# Mutating a nanobody against a putative pre-16S rRNA nuclease

The most distinctive residue at this site is an arginine on one of the target's helices, which the starting nanobody surrounds with aromatic, aliphatic and polar side chains. The target is a putative pre-16S rRNA nuclease from a Candidatus Saccharibacteria bacterium.

Target sequence: MTQREYILGIDYGAQRVGVAVAHEVARLPRPLQTLKNDGSLMQQLEVLVNQESVARIVVGVPRNMDGSSSEQSSACEAFANELGGRVDVPVQTFDETLSSVEAEAALKRIGKPYSKPDIDAMAASLILERYITEGANA

Starting nanobody: EVQLQASGGGLVQPGGSLRLSCAASGITFSKYWMSWYRQAPGKQREVVATIMIVGLAYYQDSVEGRFTISRDMAKNTVYLQMNSLKPEDTAVYFCNAFRLGRDGADYWGQGTQVTVSS

The predicted pose of the binder on its target:
């Protein structure tokens, strides 16, 4: 019914969730917003999927340098599975996340004023950039 | 060994133009954000322009509309076209290659002097 042409990128954190979008064809990621990780999170994401005409979702998953899992990687995978049961678009994981320090380093290279929530949204955007340019199925 | 070689600086009158080049070796250029920074005497180094892997470019407000960052992937080179130059643009300009994540890196080139004076 609604034409869906966007990829939604998610940087899942225990307290905040960064969200970014990139058009499937233009493939230019941009930060969208940061959500609180509270009881309304899934409802807000369902709304975003419709509002942003999302065709599919990519959730960043942190891996140790040796490829092993952590408590955070398990939380991100559990989140992705739960979201997949709530939305009508594919949800996949991608082995990349960024620390707040790394995301802020990127914002500094952009050189525009930014606030603390912008850091989380930027992290999601950078996950999308990596997915688009280096992901196996991107 | 990674090397970034910046060139194209010089002395130019206000209103003039210069094109800086930064040739990279030892890296896969398409995997890095490329930036130009500048440092005026007595000031901290500041970002002037950045181009993301996907080709999206960002500029410092004071140069937007006058400067253009671009890349030539075949030549592994990033450029900064500087038009309508002002005395305030006088600085040493540096190129930077930046990659995030576990395989992250932060490489800097030697600077090239740009002087805008009557």
């Amino acid at each position: 019914m609604t034409q869906r042409e966007y990829i939604l990128g998610i940087d899942y954190g225990a307290q905040r969730v960064g969200v970014a979008v990139a058009h499937e064809v233009a493939r230019l990621p941009r930060p969208l917003q940061t959500l609180k990780n509270d009881g309304s999170l899934m409802q807000q994401l369902e709304v975003l999927v419709n509002q942003e005409s999302v065709a599919r979702i990519v959730v960043g998953v942190p891996r140790n340098m040796d490829g092993s899992s952590s408590e955070q990687s398990s939380a991100c995978e559990a989140f992705a599975n739960e979201l997949g049961g709530r939305v009508d678009v594919p949800v996949q994981t991608f082995d990349e996340t960024l620390s707040s320090v790394e995301a802020e380093a990127a914002l500094k290279r952009i050189g525009k004023p930014y606030s603390k929530p912008d850091i989380d949204a930027m992290a999601a955007s950078l996950i999308l950039e990596r997915y688009i340019t280096e992901g196996a199925n991107a | 060994e990674v090397q970034l070689q910046a060139s194209g600086g010089g002395l130019v009158q206000p209103g003039g133009s210069l094109r800086l080049s930064c040739a990279a070796s030892g890296i896969t250029f398409s995997k890095y954000w490329m930036s130009w920074y500048r440092q005026a005497p007595g000031k901290q180094r500041e970002v002037v322009a950045t181009i993301m892997i996907v080709g999206l470019a960002y500029y410092q407000d004071s140069v937007e509309g006058r400067f253009t960052i671009s890349r030539d992937m075949a030549k592994n080179t990033v450029y900064l076209q500087m038009n309508s130059l002002k005395p305030e643009d006088t600085a040493v300009y540096f190129c930077n290659a930046f990659r995030l994540g576990r395989d992250g890196a932060d490489y800097w080139g030697q600077g090239t002097q740009v002087t805008v004076s009557s």

All structures and binding outcomes here are computed, and none has been measured. Numbering runs sequentially along each chain, without an antibody scheme. Mutations are always in the binder, and the baseline is the best design so far.

That arginine is target Arg109. The binder's Trp33, Val47, Thr50 and Phe98 pack against it, Asn96 hydrogen-bonds to it, and Asp106 forms a salt bridge with it. Nearby, binder Trp33 and the CDR2 backbone hydrogen-bond to target Glu129.

## Leu100→Ile

Leu100 in CDR3 packs against target Leu98, Glu102 and Leu126, and its backbone hydrogen-bonds to target Arg130. The Ile variant is predicted to be a stronger binder and becomes the baseline.

Ile keeps those contacts, and binder Gly101 gains a backbone hydrogen bond to target Glu102. Branching closer to the backbone may steady the loop while preserving hydrophobic packing.

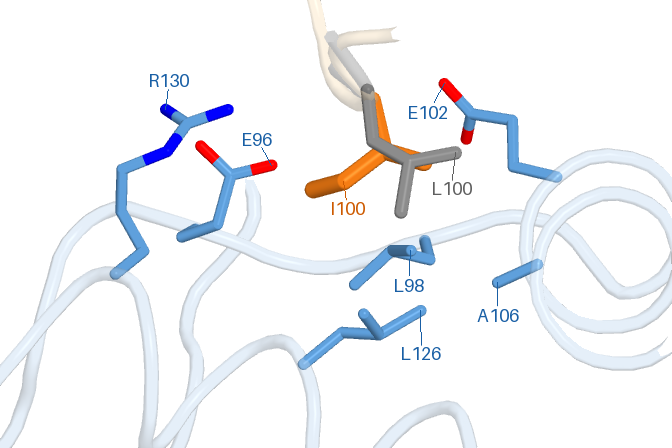
Leu100→Ile near target Leu98, Glu102, Leu126 and Arg130, with the old side chain gray, the new one orange and target residues blue. Here and below, any dashes link polar atoms that lie close in one sampled model; the discussion ignores those that don't recur across predictions.

## Ser35→Trp + Ile53→Asn + Tyr58→Val + Ile100→Gln

Ser35 in CDR1 grazes target Arg109. In CDR2, Ile53 packs on target Glu129 and Thr133, and Tyr58 on target Ile110. Ile100 lies against target Leu126. Grafting on these mutations greatly loosens the predicted grip, so the baseline stays.

No reliable pose emerges. Making two hydrophobic contacts polar could be costly, as could crowding position 35.

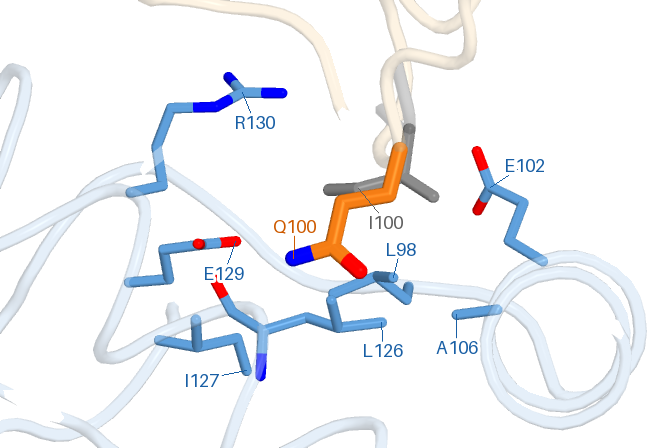
Ile100→Gln overlaid on the baseline pose, near target Leu98, Leu126 and Arg130.

## Ala105→Asn

The binder's Ala105, in CDR3, has no consistent target contact. The prediction for Asn is a worse binder, and it is dropped.

Asn makes no steady contact either, but binder Arg102 loses its hydrogen bond to the backbone of target Arg63. The effect may be indirect, through the shape of the loop.

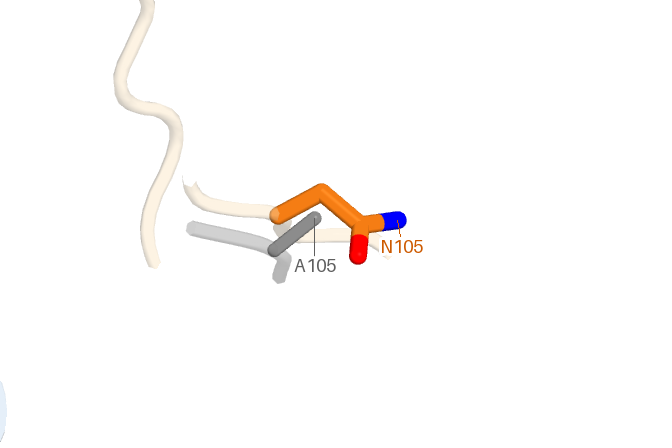
Ala105→Asn, with no target residue close enough to draw.

## Phe98→Leu + Asp106→Glu

In CDR3, Phe98 covers target Ala105, Ala106 and Arg109, while Asp106 pairs with that arginine. Adding both mutations should leave binding about the same, and the baseline is unchanged.

Glu keeps the salt bridge. Leu packs only on the arginine, while binder Ile100 picks up target Ala106, which may compensate.

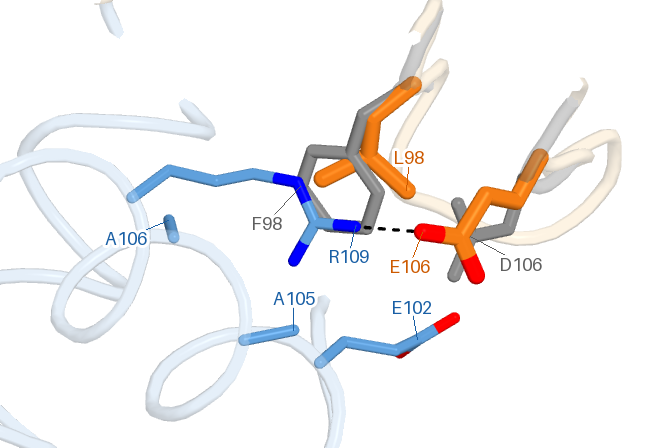
Phe98→Leu + Asp106→Glu beside target Ala105, Ala106 and Arg109.

## Lys31→Asp + Ile53→Leu + Phe98→Leu + Arg99→Glu

Lys31 in CDR1 brushes target Glu134. Arg99 in CDR3 forms a salt bridge with that glutamate but sits near the like charge of target Arg130. Ile53 and Phe98 pack as above. This variant is a stronger binder by prediction, and all four mutations carry forward.

Asp31 forms a salt bridge with target Arg130, while binder Asp103 loses its own. Glu99 has no steady contact, and both leucines preserve their predecessors' packing. Swapping two positive charges for negative ones near an arginine plausibly helps, though no single mutation can be credited.

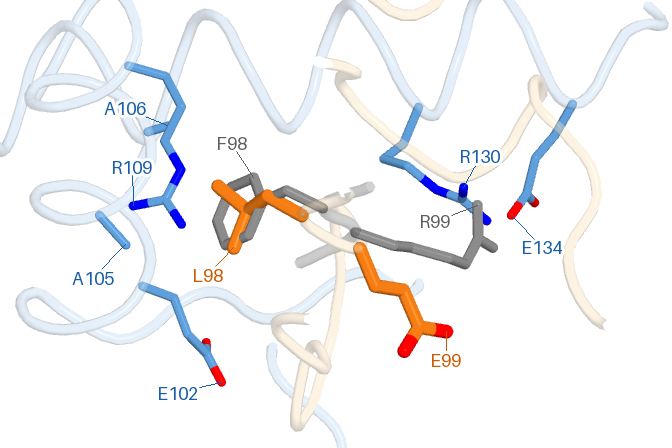
Phe98→Leu + Arg99→Glu with target Ala105, Ala106, Arg109, Arg130 and Glu134.

## Leu98→Tyr + Arg102→Tyr + Asp103→Ser + Asp106→Glu

All four are in CDR3. Leu98 and Asp106 engage target Arg109, while the backbones of Arg102 and Asp103 hydrogen-bond to target Glu96 and Glu102, respectively. Together these mutations sharply loosen the modelled grip and are discarded.

The complex has no dependable pose. Glu106 was tolerated earlier, so suspicion leans toward the other three.

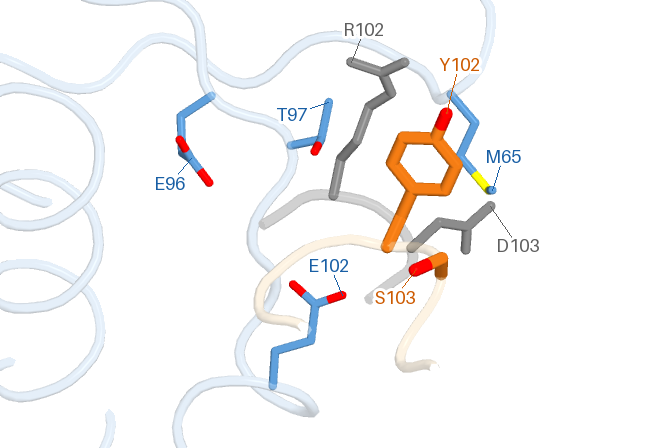
Arg102→Tyr + Asp103→Ser near target Met65, Glu96 and Glu102.

## Val54→Ile

Val54 in CDR2 nestles against target Leu28, Pro29 and Glu129, with a backbone hydrogen bond to the glutamate. Ile comes out as a much worse predicted binder, so Val stays.

One extra methylene is enough to leave the pose uncertain. The likely explanation is a snug fit, where added bulk displaces the backbone from its partner.

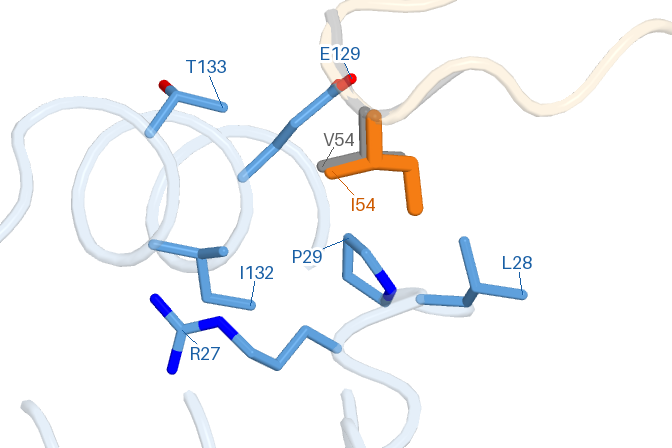
Val54→Ile superimposed on the baseline pose, among target Leu28, Pro29, Glu129 and Thr133.

## Met52→Ile + Leu53→Val + Asn96→Arg + Asp106→Gln

Met52 and Leu53 in CDR2 pack on target Glu129, and Asn96 and Asp106 in CDR3 are polar partners of target Arg109. Adding this set should make binding far weaker, and it is not kept.

No trustworthy pose results. Removing an acid and placing a positive charge beside the target's arginine looks unfavorable, although the CDR2 mutations may contribute.

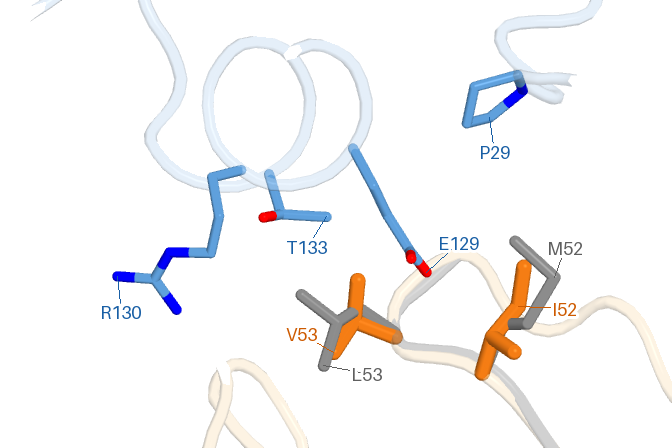
Met52→Ile + Leu53→Val placed on the baseline pose, near target Pro29, Glu129 and Thr133.

## Leu56→Phe + Tyr59→Asp

In CDR2, Leu56 now only skims target Leu28, and the backbone of Tyr59 hydrogen-bonds to target Lys112. This variant is expected to bind much more weakly, so the baseline holds.

Its placement is unresolved, and the old contacts don't explain why. Asp could make the same backbone bond, but losing the ring might disturb the nanobody's own packing.

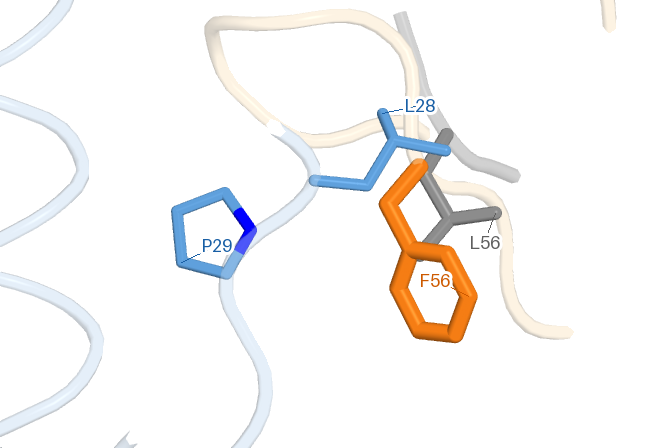
Leu56→Phe beside target Leu28 and Pro29.

## Leu98→Tyr + Arg102→Tyr

Leu98 rests on target Ala105, Ala106 and Arg109, and Arg102's backbone bonds to target Glu96. Grafting on just these tyrosines greatly weakens the computed grip, and neither is retained.

Tyr98 lacks the contact with target Ala106. Tyr102 packs on target Arg130 but loses the backbone bond, and binder Trp33 comes off target Arg109. The rings seem to shift the interface, and this pair could account for the earlier CDR3 design's loss.

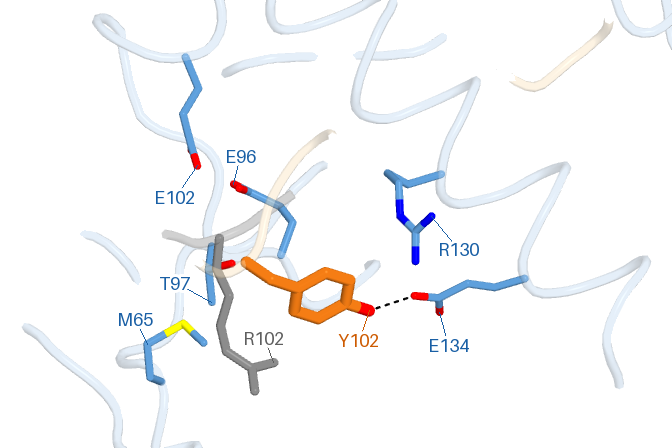
Arg102→Tyr with target Met65, Glu96, Glu102 and Arg130.

## Leu53→Asn + Asp103→Val

Leu53 packs on target Glu129 and Thr133. Asp103 makes a backbone hydrogen bond to target Glu102, despite their like charges. The computed verdict is a far worse binder, leaving the baseline in place.

There is no convincing pose to inspect. Asn53 may sacrifice useful nonpolar packing, or the branched Val103 may strain CDR3.

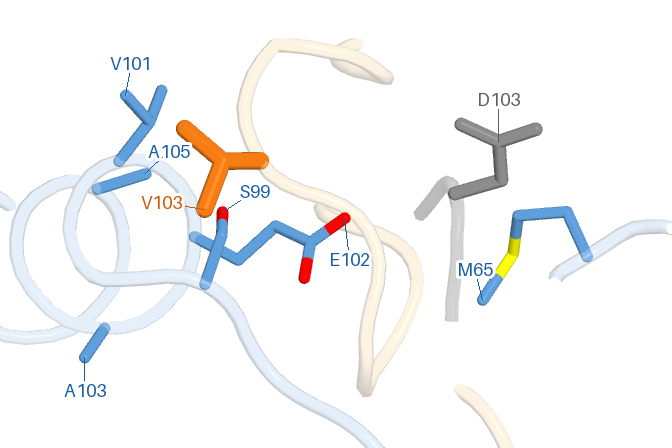
Asp103→Val modelled on the baseline pose, near target Val101, Glu102 and Ala105.

## Leu56→Tyr + Arg102→Lys

Leu56 makes only glancing contact with target Leu28, and Arg102 reaches target Glu96 through its backbone. Adding these mutations should make binding tighter, and this design becomes the baseline.

Tyr56 packs against target Leu28, as does binder Met52, while Val54 gives up that contact. Lys102 keeps the backbone bond, though it lies near positive target Arg130. Binder Asp103 loses both its hydrogen bond and its charge clash with target Glu102. Better coverage of the leucine is a plausible reason, but the two mutations are not separated.

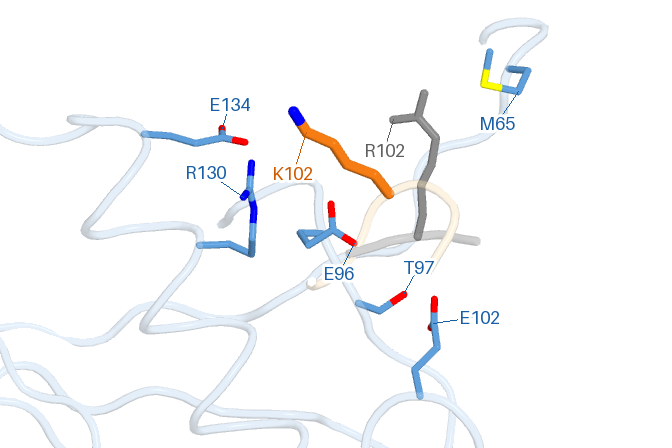
Arg102→Lys with target Glu96, Glu102 and Arg130.

## Asp31→Ser + Tyr58→Glu + Tyr59→Leu + Leu98→Phe

Asp31 pairs with target Arg130, Tyr58 packs on target Ile110, Tyr59 now lacks a steady contact, and Leu98 sits against target Arg109 and the two alanines. This variant is predicted to be a weaker binder and is set aside.

Ser31 cannot form the salt bridge, and Glu58 puts a charge against a hydrophobic residue. Leu59 brushes target Lys112, and Phe98 matches the leucine's contacts. Binder Met52 shifts toward target Ile110, and Lys102 loses its backbone bond. The missing salt bridge probably contributes.

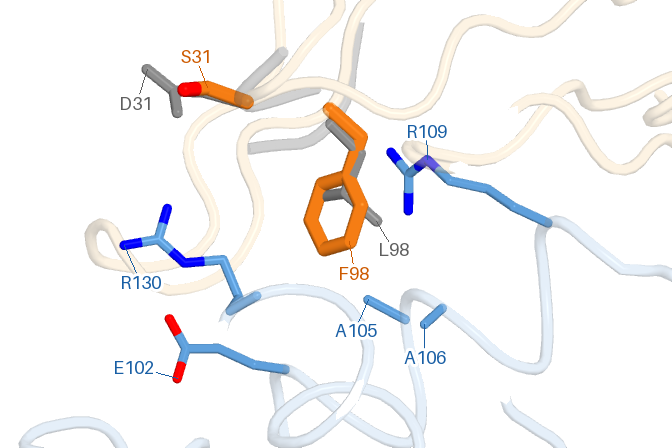
Asp31→Ser + Leu98→Phe with target Ala105, Ala106, Arg109 and Arg130.

## Asp31→Phe + Ser35→Tyr + Met52→Thr + Asp103→Asn

Asp31 holds target Arg130, and Met52 spans target Leu28, Pro29 and Glu129. Ser35 and Asp103 lightly touch target Arg109 and Glu102, respectively. Grafting on all four severely loosens the predicted grip, so none is kept.

The model finds no reliable pose. Lost charge pairing, a shorter side chain at 52 and crowding at 35 are all candidates.

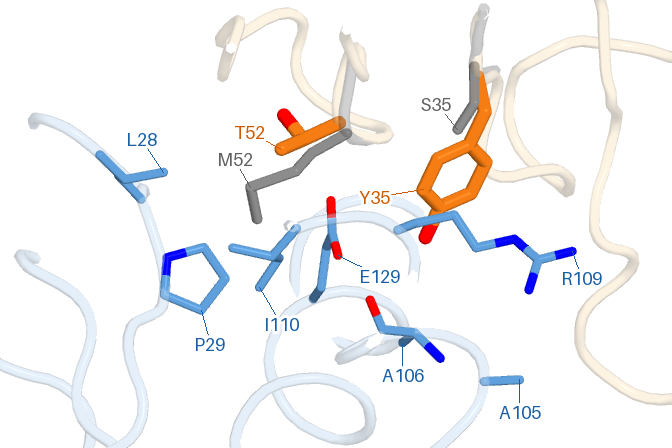
Ser35→Tyr + Met52→Thr overlaid on the baseline pose, near target Leu28, Pro29, Arg109 and Glu129.

## Ile100→Leu + Asp106→Gly

Ile100 packs on target Leu126 and Arg130, with a backbone bond to the latter, and Asp106 pairs with target Arg109. The prediction is a much worse binder, so the baseline stands.

Leu100 retains only the leucine contact, and Gly106 has no steady partner. Binder Asp31 loses its salt bridge, and Trp33 leaves target Arg109. CDR3 gains backbone bonds to target Glu102, but these apparently cannot offset the weakened hold on both arginines.

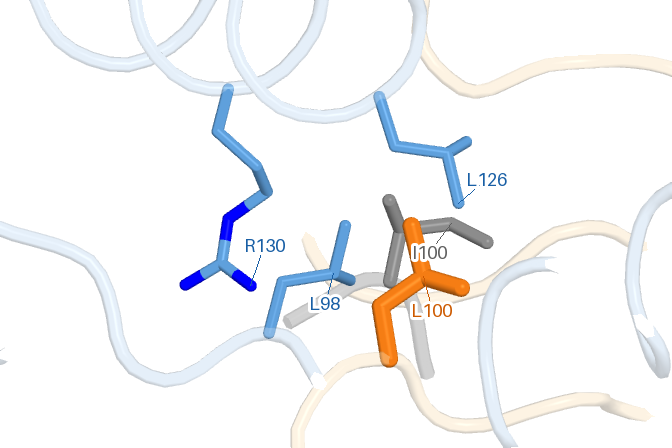
Ile100→Leu beside target Leu98, Leu126 and Arg130.

## Ser35→Val + Tyr58→Trp

Ser35 sits at the edge of target Arg109, and Tyr58 lies against target Ile110. Adding this pair should make binding far weaker, and it is dropped.

No clear pose is found. Both mutations add bulk beside neighboring target residues, where there may be little spare room.

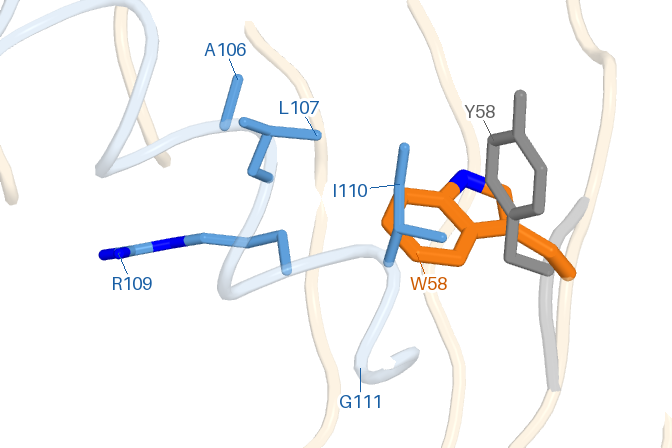
Tyr58→Trp superimposed on the baseline pose, near target Arg109, Ile110 and Gly111.

## Thr50→Glu + Tyr56→Met + Tyr58→Phe + Asp106→Gln

Thr50 in CDR2 packs on target Arg109 and hydrogen-bonds to its backbone, while Asp106 pairs with its charge. Tyr56 and Tyr58 cover target Leu28 and Ile110. This variant is a far weaker binder in the prediction and is not adopted.

The pose is again uncertain. An acid near arginine sounds attractive, but Glu50 may be too long for threonine's place, and Gln106 removes an existing salt bridge.

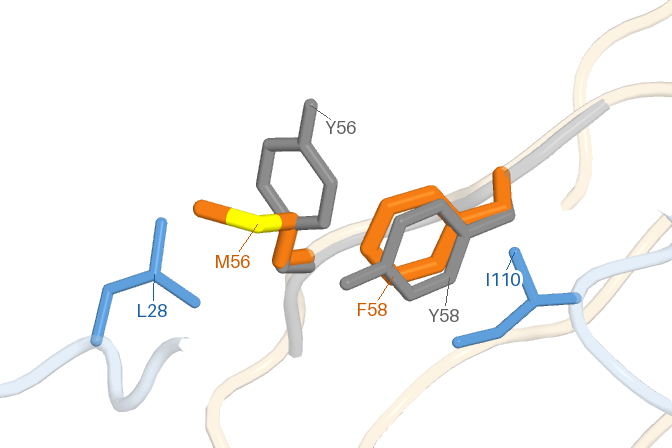
Tyr56→Met + Tyr58→Phe placed on the baseline pose, beside target Leu28 and Ile110.

## The final design

The best design carries Lys31→Asp + Ile53→Leu + Leu56→Tyr + Phe98→Leu + Arg99→Glu + Leu100→Ile + Arg102→Lys. It is predicted to bind far better than the starting nanobody, with a confidently modelled interface.

Final sequence: EVQLQASGGGLVQPGGSLRLSCAASGITFSDYWMSWYRQAPGKQREVVATIMLVGYAYYQDSVEGRFTISRDMAKNTVYLQMNSLKPEDTAVYFCNALEIGKDGADYWGQGTQVTVSS

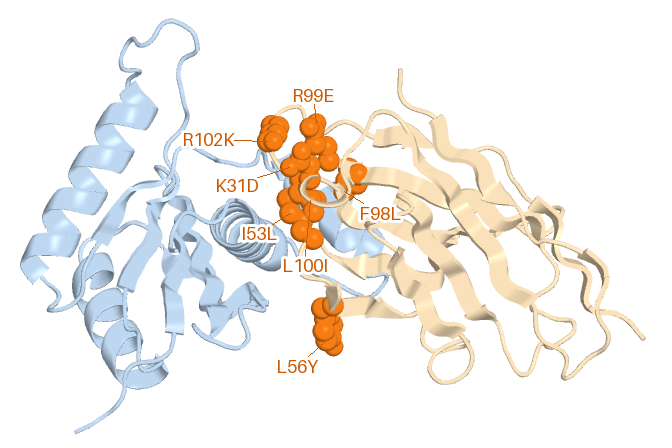
The whole final complex, with the target pale blue, the binder pale orange and side chains that differ from the start as orange spheres.

## What this target wants

The predictions favor acidic partners for both target arginines: binder Asp31 for Arg130, and Asp106 (or possibly Glu) for Arg109. Around the latter, they favor keeping the binder's Trp33, Val47, Thr50 and Asn96, with Leu or Phe at 98.

They also favor close nonpolar packing, with binder Ile100 on target Leu126, Tyr56 on target Leu28 and Tyr58 on target Ile110. Binder Met52, Leu53 and Val54 pack around target Glu129, which takes hydrogen bonds from the backbone at 53 and 54 and from Trp33.

The clearest mutations to avoid are Val54→Ile and, less severely, Ala105→Asn, since each lowers predicted binding on its own. Larger residues at binder position 35, Asn at 53, paired tyrosines at 98 and 102, and loss of the acid at 31 or 106 also look unfavorable, though that evidence comes only from combined mutations.